The surface that the binder covers on DNA polymerase III subunit gamma/tau from Escherichia coli consists of a helix, a neighboring beta strand and the loops around them. The helix presents mostly hydrophobic side chains, and the strand offers backbone groups for hydrogen bonding.

The target's sequence is: MYEGDAAYKAALDKALKPVGLSGMFGKGGYMDGPGGNVTPVTINGTVWLQGDGCKANTCGWDFIVTLYNPKTHEVVGYRYFGLDDPAYLVWFGEIGVHEFAYLVKNYVAAVN

The binder is a nanobody, which starts as: QVQLQESGGGLVQAGGSLRLSCAASGNIPGIYVTGWYRQAPGKEREFVASISSDGITNYADSVKGRFTISRDNAKNTVYLQMNSLKPEDTAVYYCAVFMLRGSSPNVITIYWGQGTQVTVSS

Here is the predicted structure of the unmutated complex.
């Protein structure tokens, strides 16, 4: 968990504000629960840190995936709403086509 | 807003080939990415391949060099050519489209097909 990096937390909160999801690091938030490790990935020549977040027992249908650029402090990613019909994603940040293709490649809803 | 029909699944011997089709109807211009996913019994659904509206393709490492995704815009159909099939490719294969929502620029809606069974016998 990349939880101690204040720059990461600030960048994530800034990216989530326009979609109404700021405050994800508070108690009961997506980054306060079970989640994956922060993993470096290279997408079209840009190095990102990938983070995943979900609340307890929701990781199959309500989760957040983030890419953080530690050089620029940009965040892009999505929150997945798998229980709705149709399911949908809410994107945040300025997503490029290569980052979008990567993010949909690596995560698929278990619920359908 | 969009309906998907997968076809082309079936039973095939290891080393064989199949071509899956995903025909789309409805709001075609709204489709941003079409992908193929698969789910074997007792496993989570996993990514196989995708193609963007701009033609950018991606593949899972497990299928690179064996599977090819392509699009026929005249038929609004995306294909998955599966060559050199192995028993571990056995799964239900699902087509999914990722739709841009014009009134909500940060929202992408996901539509799933009902799936087609692929069974590879040894």
């Amino acid at each position: 968990m990349y939880e101690g990096d204040a720059a990461y937390k600030a960048a994530l909160d800034k990216a989530l504000k326009p979609v109404g999801l700021s405050g994800m690091f508070g108690k009961g938030g997506y980054m306060d629960g079970p989640g994956g490790n922060v993993t470096p990935v290279t997408i079209n020549g840009t190095v990102w840190l990938q983070g995943d977040g979900c609340k307890a027992n929701t990781c199959g249908w309500d989760f957040i995936v983030t890419l953080y650029n530690p050089k620029t402090h940009e965040v892009v990613g999505y929150r997945y709403f798998g229980l709705d019909d149709p399911a949908y994603l809410v994107w945040f940040g300025e997503i490029g086509v290569h980052e979008f293709a990567y993010l949909v490649k690596n995560y698929v809803a278990a619920v359908n | 807003q969009v309906q998907l029909q997968e076809s082309g699944g079936g039973l095939v011997q290891a080393g064989g080939s199949l071509r899956l089709s995903c025909a789309a109807s409805g709001n075609i211009p709204g489709i941003y990415v079409t992908g193929w996913y698969r789910q074997a019994p007792g496993k989570e659904r996993e990514f196989v391949a995708s193609i963007s509206s701009d033609g950018i393709t991606n593949y899972a490492d497990s299928v690179k060099g064996r599977f090819t995704i392509s699009r026929d815009n005249a038929k609004n159909t995306v294909y998955l050519q599966m060559n050199s099939l192995k028993p571990e490719d056995t799964a239900v294969y699902y087509c999914a489209v990722f739709m841009l929502r014009g009134s909500s620029p940060n929202v992408i809606t996901i539509y799933w097909g009902q799936g087609t069974q692929v069974t590879v016998s040894s």

Residues are numbered sequentially along each chain, not by an antibody scheme. All structures and changes in binding described here come from computer prediction, not from laboratory measurement.

Of the nanobody's three binding loops, CDR1 and CDR2 meet the helix, along with part of the framework. CDR3 runs beside the strand, pairing its backbone with target Ala87, Leu89 and Trp91. Each design makes one substitution in the running best, which at first is the starting nanobody.

The first design changes tyrosine 32 to glutamate in CDR1, where the tyrosine rests against target Phe100. Predicted affinity is about the same, and the tyrosine stays. Glu32 still touches Phe100, while binder Val33 gains target Val104 and binder Phe98 loses Phe100. The glutamate's methylene groups may stand in for part of the ring.

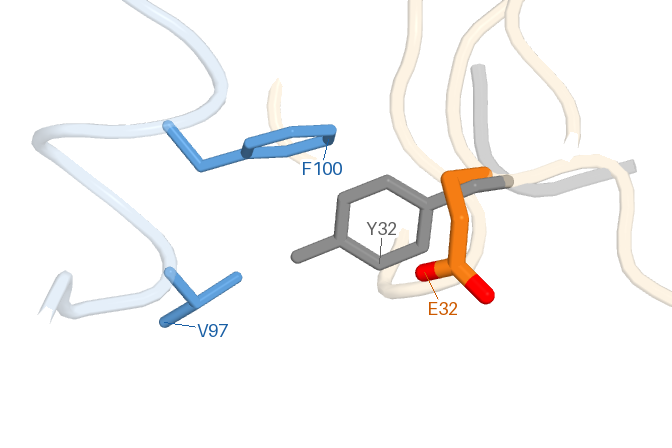
Tyrosine 32 to glutamate, with the old side chain in gray, the new one in orange, and target Val97 and Phe100 in blue. Here and below, any dashes link polar atoms that lie close in one sampled model; some don't hold up in repeat predictions, and the text doesn't count them.

In CDR3, binder Tyr111 lies against target Pro86. Changing tyrosine 111 to arginine is predicted to destabilize the complex, so it is not kept. No reliable binding pose emerges, which leaves the new contacts unknown. Aromatic rings often stack well on proline, and a flexible, charged chain may be a poor replacement.

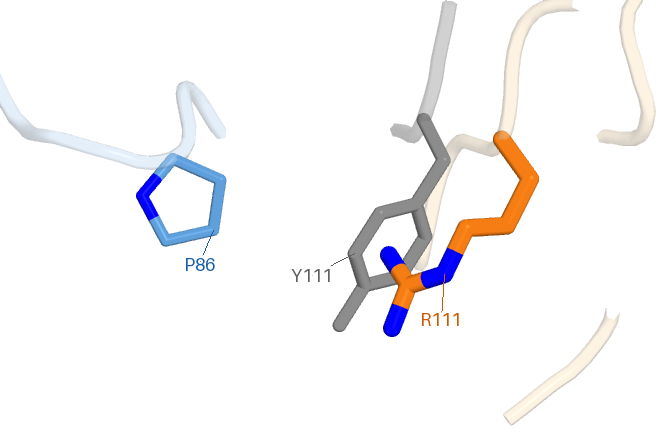
Tyrosine 111 to arginine, beside target Pro86.

Binder Thr109 contacts the same proline, and the next substitution is threonine 109 to aspartate. Computed binding goes up sharply, and this design becomes the running best. Asp109 also sits against Pro86 and picks up no new partner, so the contacts do not explain the gain. The negative charge or an altered loop preference could contribute.

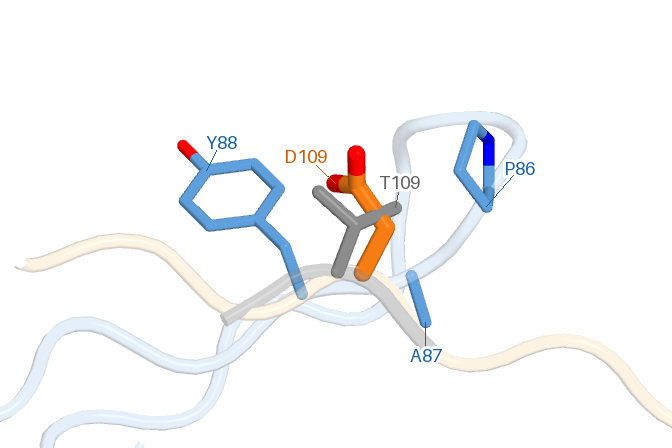
Threonine 109 to aspartate, near target Pro86, Ala87 and Tyr88.

Isoleucine 108 to glutamate alters a CDR3 residue whose backbone hydrogen-bonds to target Leu89 and whose side chain meets target Phe100. Predicted affinity falls steeply, and the isoleucine is retained. The binder can no longer be placed with confidence. A likely reason is the cost of taking a carboxylate out of water and setting it among hydrophobic groups.

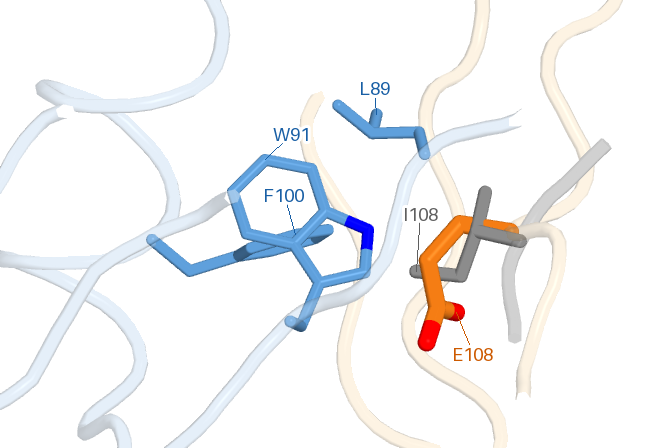
Isoleucine 108 to glutamate, with target Leu89, Trp91 and Phe100.

Next door, binder Val107 leans on target Tyr88. With valine 107 to isoleucine, computed binding hardly moves, and the running best stands. Ile107 keeps the same partner, so its extra carbon appears to add little in this setting.

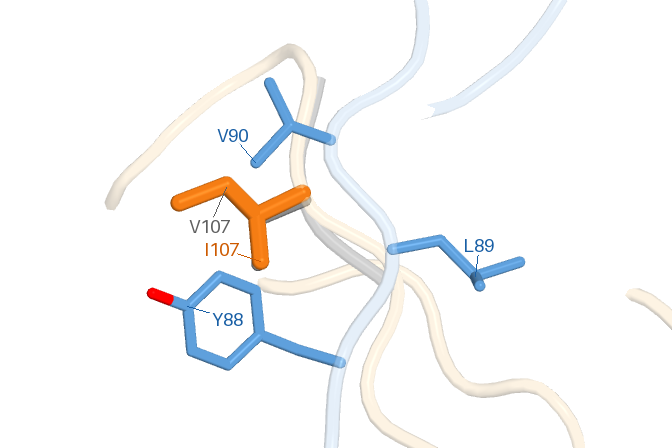
Valine 107 to isoleucine, alongside target Tyr88, Leu89 and Val90.

Valine 107 to threonine places a hydroxyl at that same contact with target Tyr88. Predicted affinity again holds level, and valine remains. Thr107 still meets Tyr88, while binder Trp112 gains a hydrogen bond to target Tyr107 and a contact with target Val108. Valine, isoleucine and threonine all branch at the beta carbon and suit an extended backbone, which may be why they are interchangeable here.

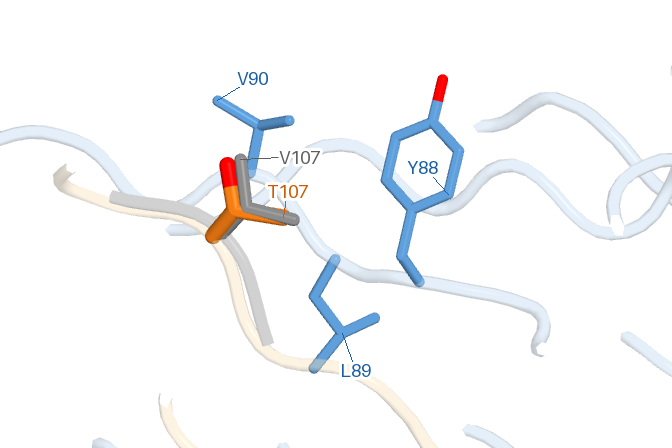
Valine 107 to threonine, alongside target Tyr88, Leu89 and Val90.

Isoleucine 108 to glycine removes the binder side chain that touches target Phe100, at the residue paired with target Leu89. The substitution is predicted to destabilize the complex greatly and is dropped. Gly108 only grazes target Leu89 and Trp91, the binder shifts, and its Asn106 loses a hydrogen bond to the Trp91 backbone. New CDR1 contacts with the helix do not compensate. Taken with the glutamate result, this suggests that position 108 needs hydrophobic bulk to hold CDR3 in place.

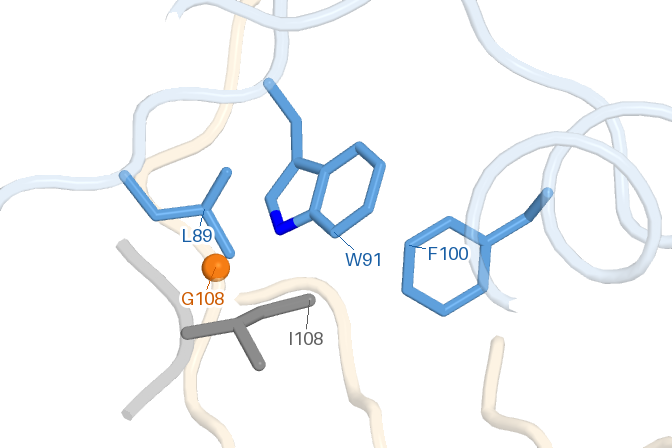
Isoleucine 108 to glycine, with target Leu89, Trp91 and Phe100.

Binder Ile110 nestles among target Tyr80, Ala87, Leu89 and Tyr107, and shares a backbone hydrogen bond with Ala87. On changing isoleucine 110 to glutamine, computed binding goes down, so the running best is unchanged. Gln110 merely brushes Leu89 and Tyr107, and the hydrogen bond is gone. The pose moves, separating binder Phe98 from Leu89 as well. A polar amide is probably a poor match for this largely nonpolar cluster.

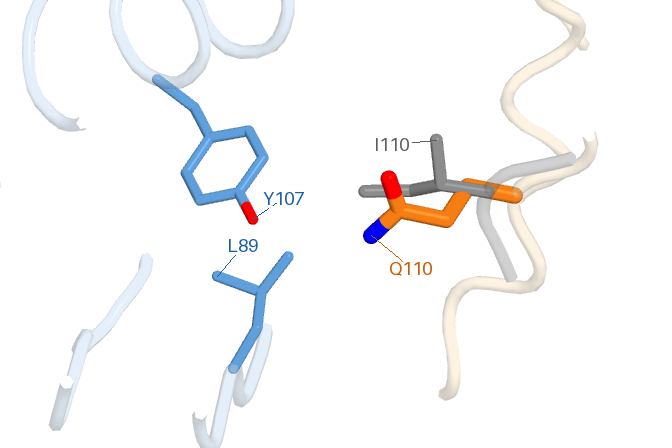
Isoleucine 110 to glutamine near target Leu89 and Tyr107, with the previous binder overlaid on the new pose.

In CDR2, tyrosine 59 to leucine replaces a residue that makes only glancing contact with target Lys105 in the running best. There is no appreciable change in predicted affinity, and the tyrosine stays. Leu59 is just as marginal a neighbor of Lys105, suggesting that neither side chain contributes much.

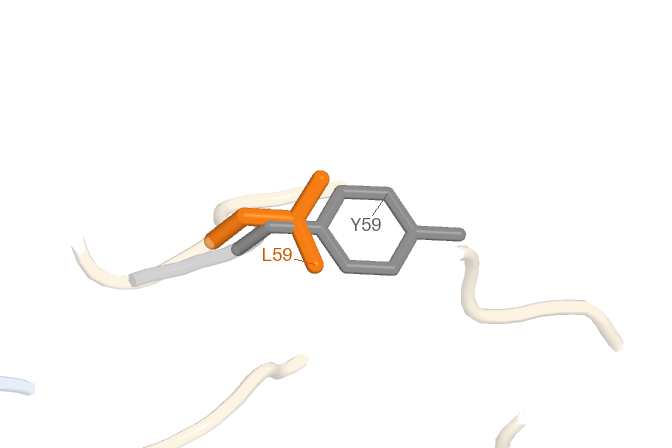
Tyrosine 59 to leucine, with no target residue near enough to show.

Phe98 in the binder's CDR3 bridges strand and helix, touching target Leu89, Val104 and Tyr107. The next design changes phenylalanine 98 to methionine. Predicted affinity falls, and the substitution is discarded. Met98 keeps Leu89 and Val104 but loses Tyr107. Methionine is also hydrophobic, so the broad, rigid shape of the ring may be what matters.

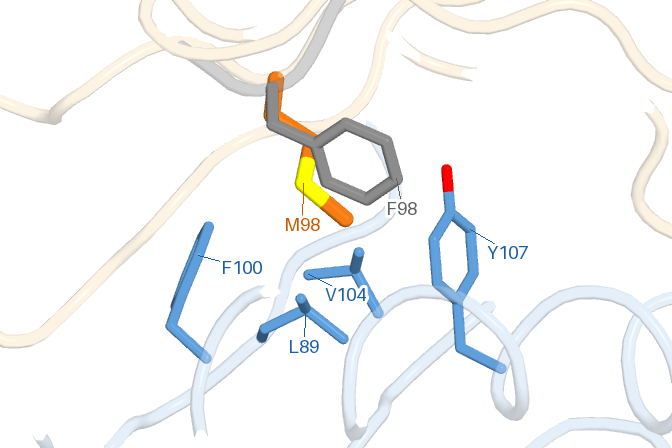
Phenylalanine 98 to methionine, among target Leu89, Phe100, Val104 and Tyr107.

Arginine 101 to glutamine neutralizes a CDR3 residue that just reaches target Tyr88. This is predicted to stabilize the complex, and Gln101 joins Asp109 in the running best. The glutamine has no consistent target contact, but the pose shifts. Binder Ile31 gains target Val97 and Phe100, and binder Val33 gains target Ala101, while binder Tyr32, Phe98 and Asp109 draw away from target Phe100, Leu89 and Pro86, respectively. The benefit seems indirect, perhaps arising from the new seating or the reduced positive charge.

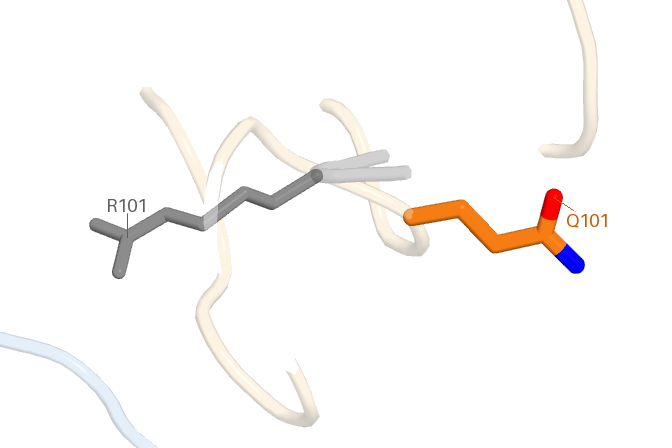
Arginine 101 to glutamine, with the previous binder overlaid on the new pose and no target residue near enough to show.

Binder Tyr32 now only skims target Phe100. With tyrosine 32 to leucine, computed binding goes down a long way, and the tyrosine is kept. Leu32 does press against Phe100 and several CDR3 contacts return, but the helix contacts just gained by binder Ile31 and Val33 vanish. Glutamate is tolerated here in the starting nanobody, so a strict need for tyrosine is unlikely. Leucine may instead upset the CDR1 arrangement that accompanies Gln101.

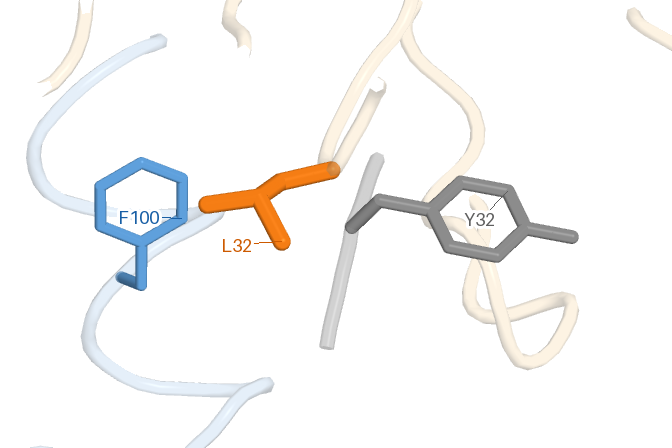
Tyrosine 32 to leucine, beside target Phe100.

Valine 107 to isoleucine is now made in the binder carrying Gln101, where the valine still rests on target Tyr88. Predicted affinity falls sharply, and valine stays. Ile107 touches both Tyr88 and target Val90, and binder Trp112 gains target Val108, so the contacts offer no clear cause. The shifted pose may be less forgiving of extra bulk. A substitution that is neutral in one sequence can be costly in another that differs by a single residue.

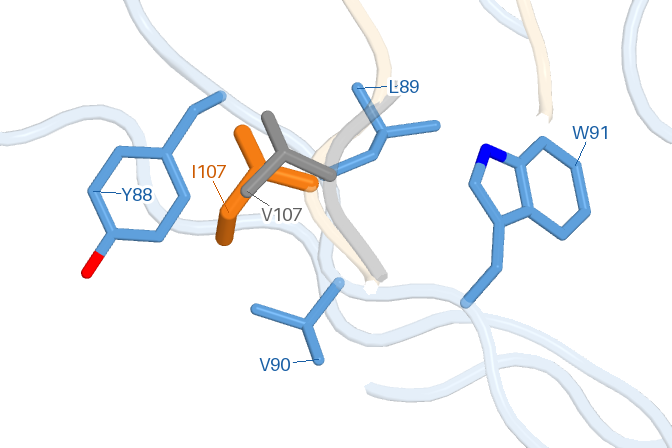
Valine 107 to isoleucine, with target Tyr88, Leu89, Val90 and Trp91.

Serine 52 to threonine adds a methyl group to a CDR2 residue in faint contact with target Val97. Computed binding goes down, and the design is set aside. Thr52 settles against Val97, but binder Ile56 loses that residue, binder Asn58 loses target Lys105, and framework Tyr37 loses its hydrogen bond to the backbone of target Val104. The closer local fit apparently comes at the expense of contacts along the helix.

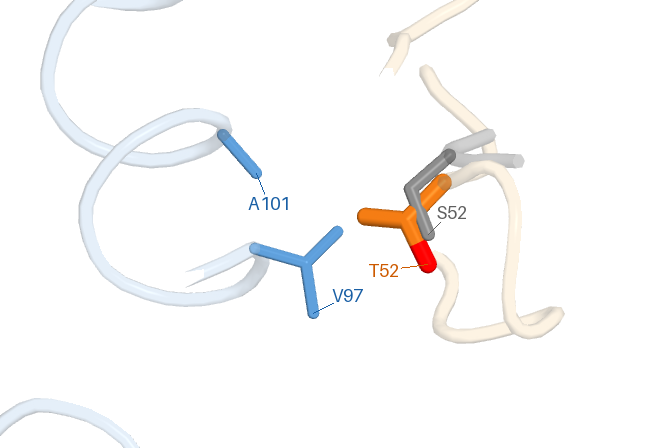
Serine 52 to threonine, near target Val97 and Ala101.

Also in CDR2, Ile56 covers target Val97 and His98. Changing isoleucine 56 to arginine is predicted to destabilize the complex severely, so isoleucine remains. Arg56 keeps His98 and hydrogen-bonds to target Asn44, but leaves Val97. Binder Val33 and Tyr37 lose their hold on target Val104, as binder Asn58 does on target Lys105. An exposed hydrogen bond competes with water and probably cannot repay these losses.

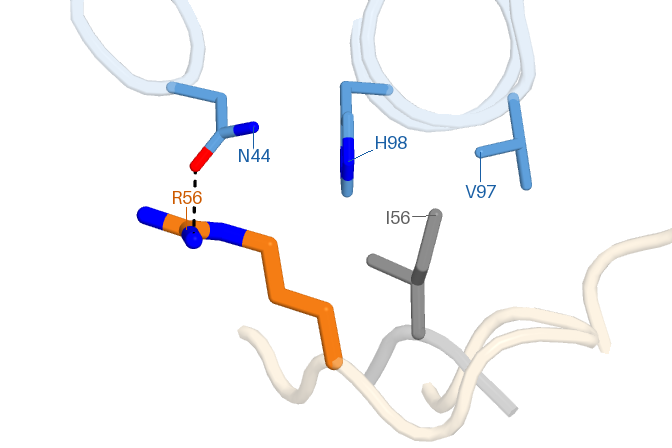
Isoleucine 56 to arginine, with target Asn44, Val97 and His98.

Valine 107 to glycine takes away the binder side chain lying on target Tyr88. Predicted affinity falls by a wide margin, and the running best stands. The modelled pose is too uncertain to give contacts. Glycine offers nothing to the tyrosine ring and frees the backbone, which may loosen the stretch of CDR3 that pairs with the strand.

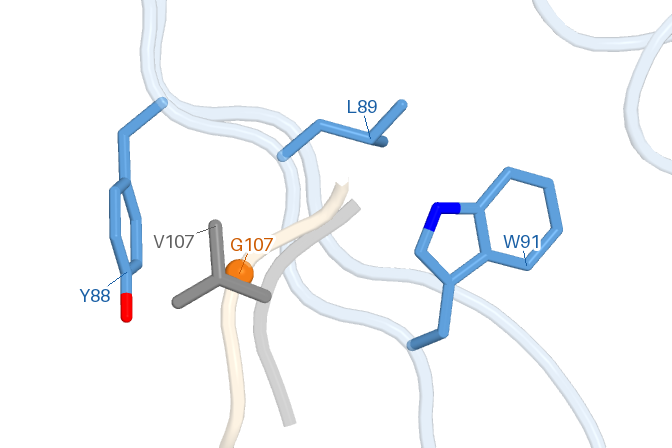
Valine 107 to glycine, with target Tyr88, Leu89 and Trp91.

In CDR1, Val33 faces target Phe100, Ala101 and Val104. With valine 33 to leucine, predicted affinity rises, and the substitution is carried forward. Leu33 contacts Phe100 and Ala101, and the pose adjusts. Binder Tyr32 regains Phe100, binder Phe98 regains target Leu89, and binder Tyr37 moves from target Val108 to Ala109, while binder Ile31 gives up its helix contacts. The longer side chain may seat the binder better across both helix and strand.

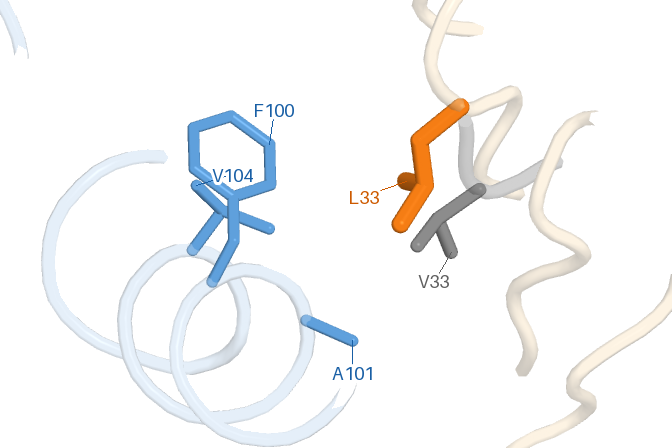
Valine 33 to leucine, facing target Phe100, Ala101 and Val104.

That design is the best overall, with predicted affinity far above that of the starting nanobody and a confidently modelled interface. It combines threonine 109 to aspartate, arginine 101 to glutamine and valine 33 to leucine.

Its sequence is: QVQLQESGGGLVQAGGSLRLSCAASGNIPGIYLTGWYRQAPGKEREFVASISSDGITNYADSVKGRFTISRDNAKNTVYLQMNSLKPEDTAVYYCAVFMLQGSSPNVIDIYWGQGTQVTVSS

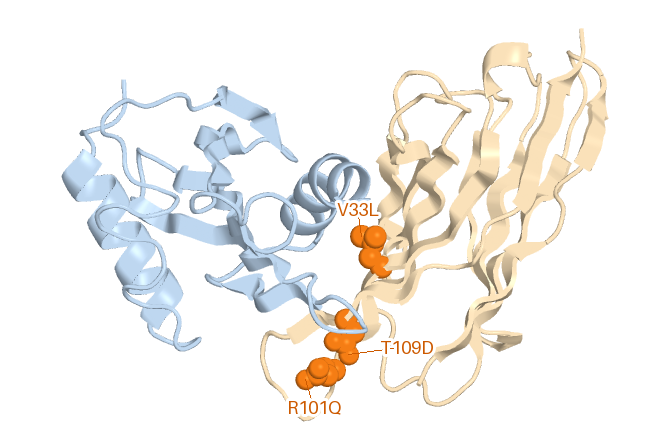
The final complex, with the target in pale blue, the binder in pale orange and the substituted side chains as orange spheres.

Against this target, the predictions favor a CDR3 that pairs its backbone with target Ala87, Leu89 and Trp91 through binder positions 110, 108 and 106, supported by hydrophobic side chains. They favor isoleucine at 108 and 110, phenylalanine at 98 between strand and helix, and tyrosine at 111 against target Pro86. Binder position 107 suits a small beta-branched residue, with valine the safest choice. Aspartate is preferred to threonine at 109 and glutamine to arginine at 101. Both make the binder's charge more negative, although no salt bridge accounts for either gain.

On the helix, the predictions favor leucine at binder position 33 against target Phe100 and Ala101, a hydrophobic isoleucine at 56 and a small serine at 52. Tyrosine is the safer residue at 32, while 59 accepts either tyrosine or leucine. They argue against polar or charged groups at 108 and 110, glycine in the paired stretch of CDR3, arginine at 56 or 111, and extra bulk in CDR2 that gains a local contact while breaking the hydrogen bond from binder Tyr37 to the helix.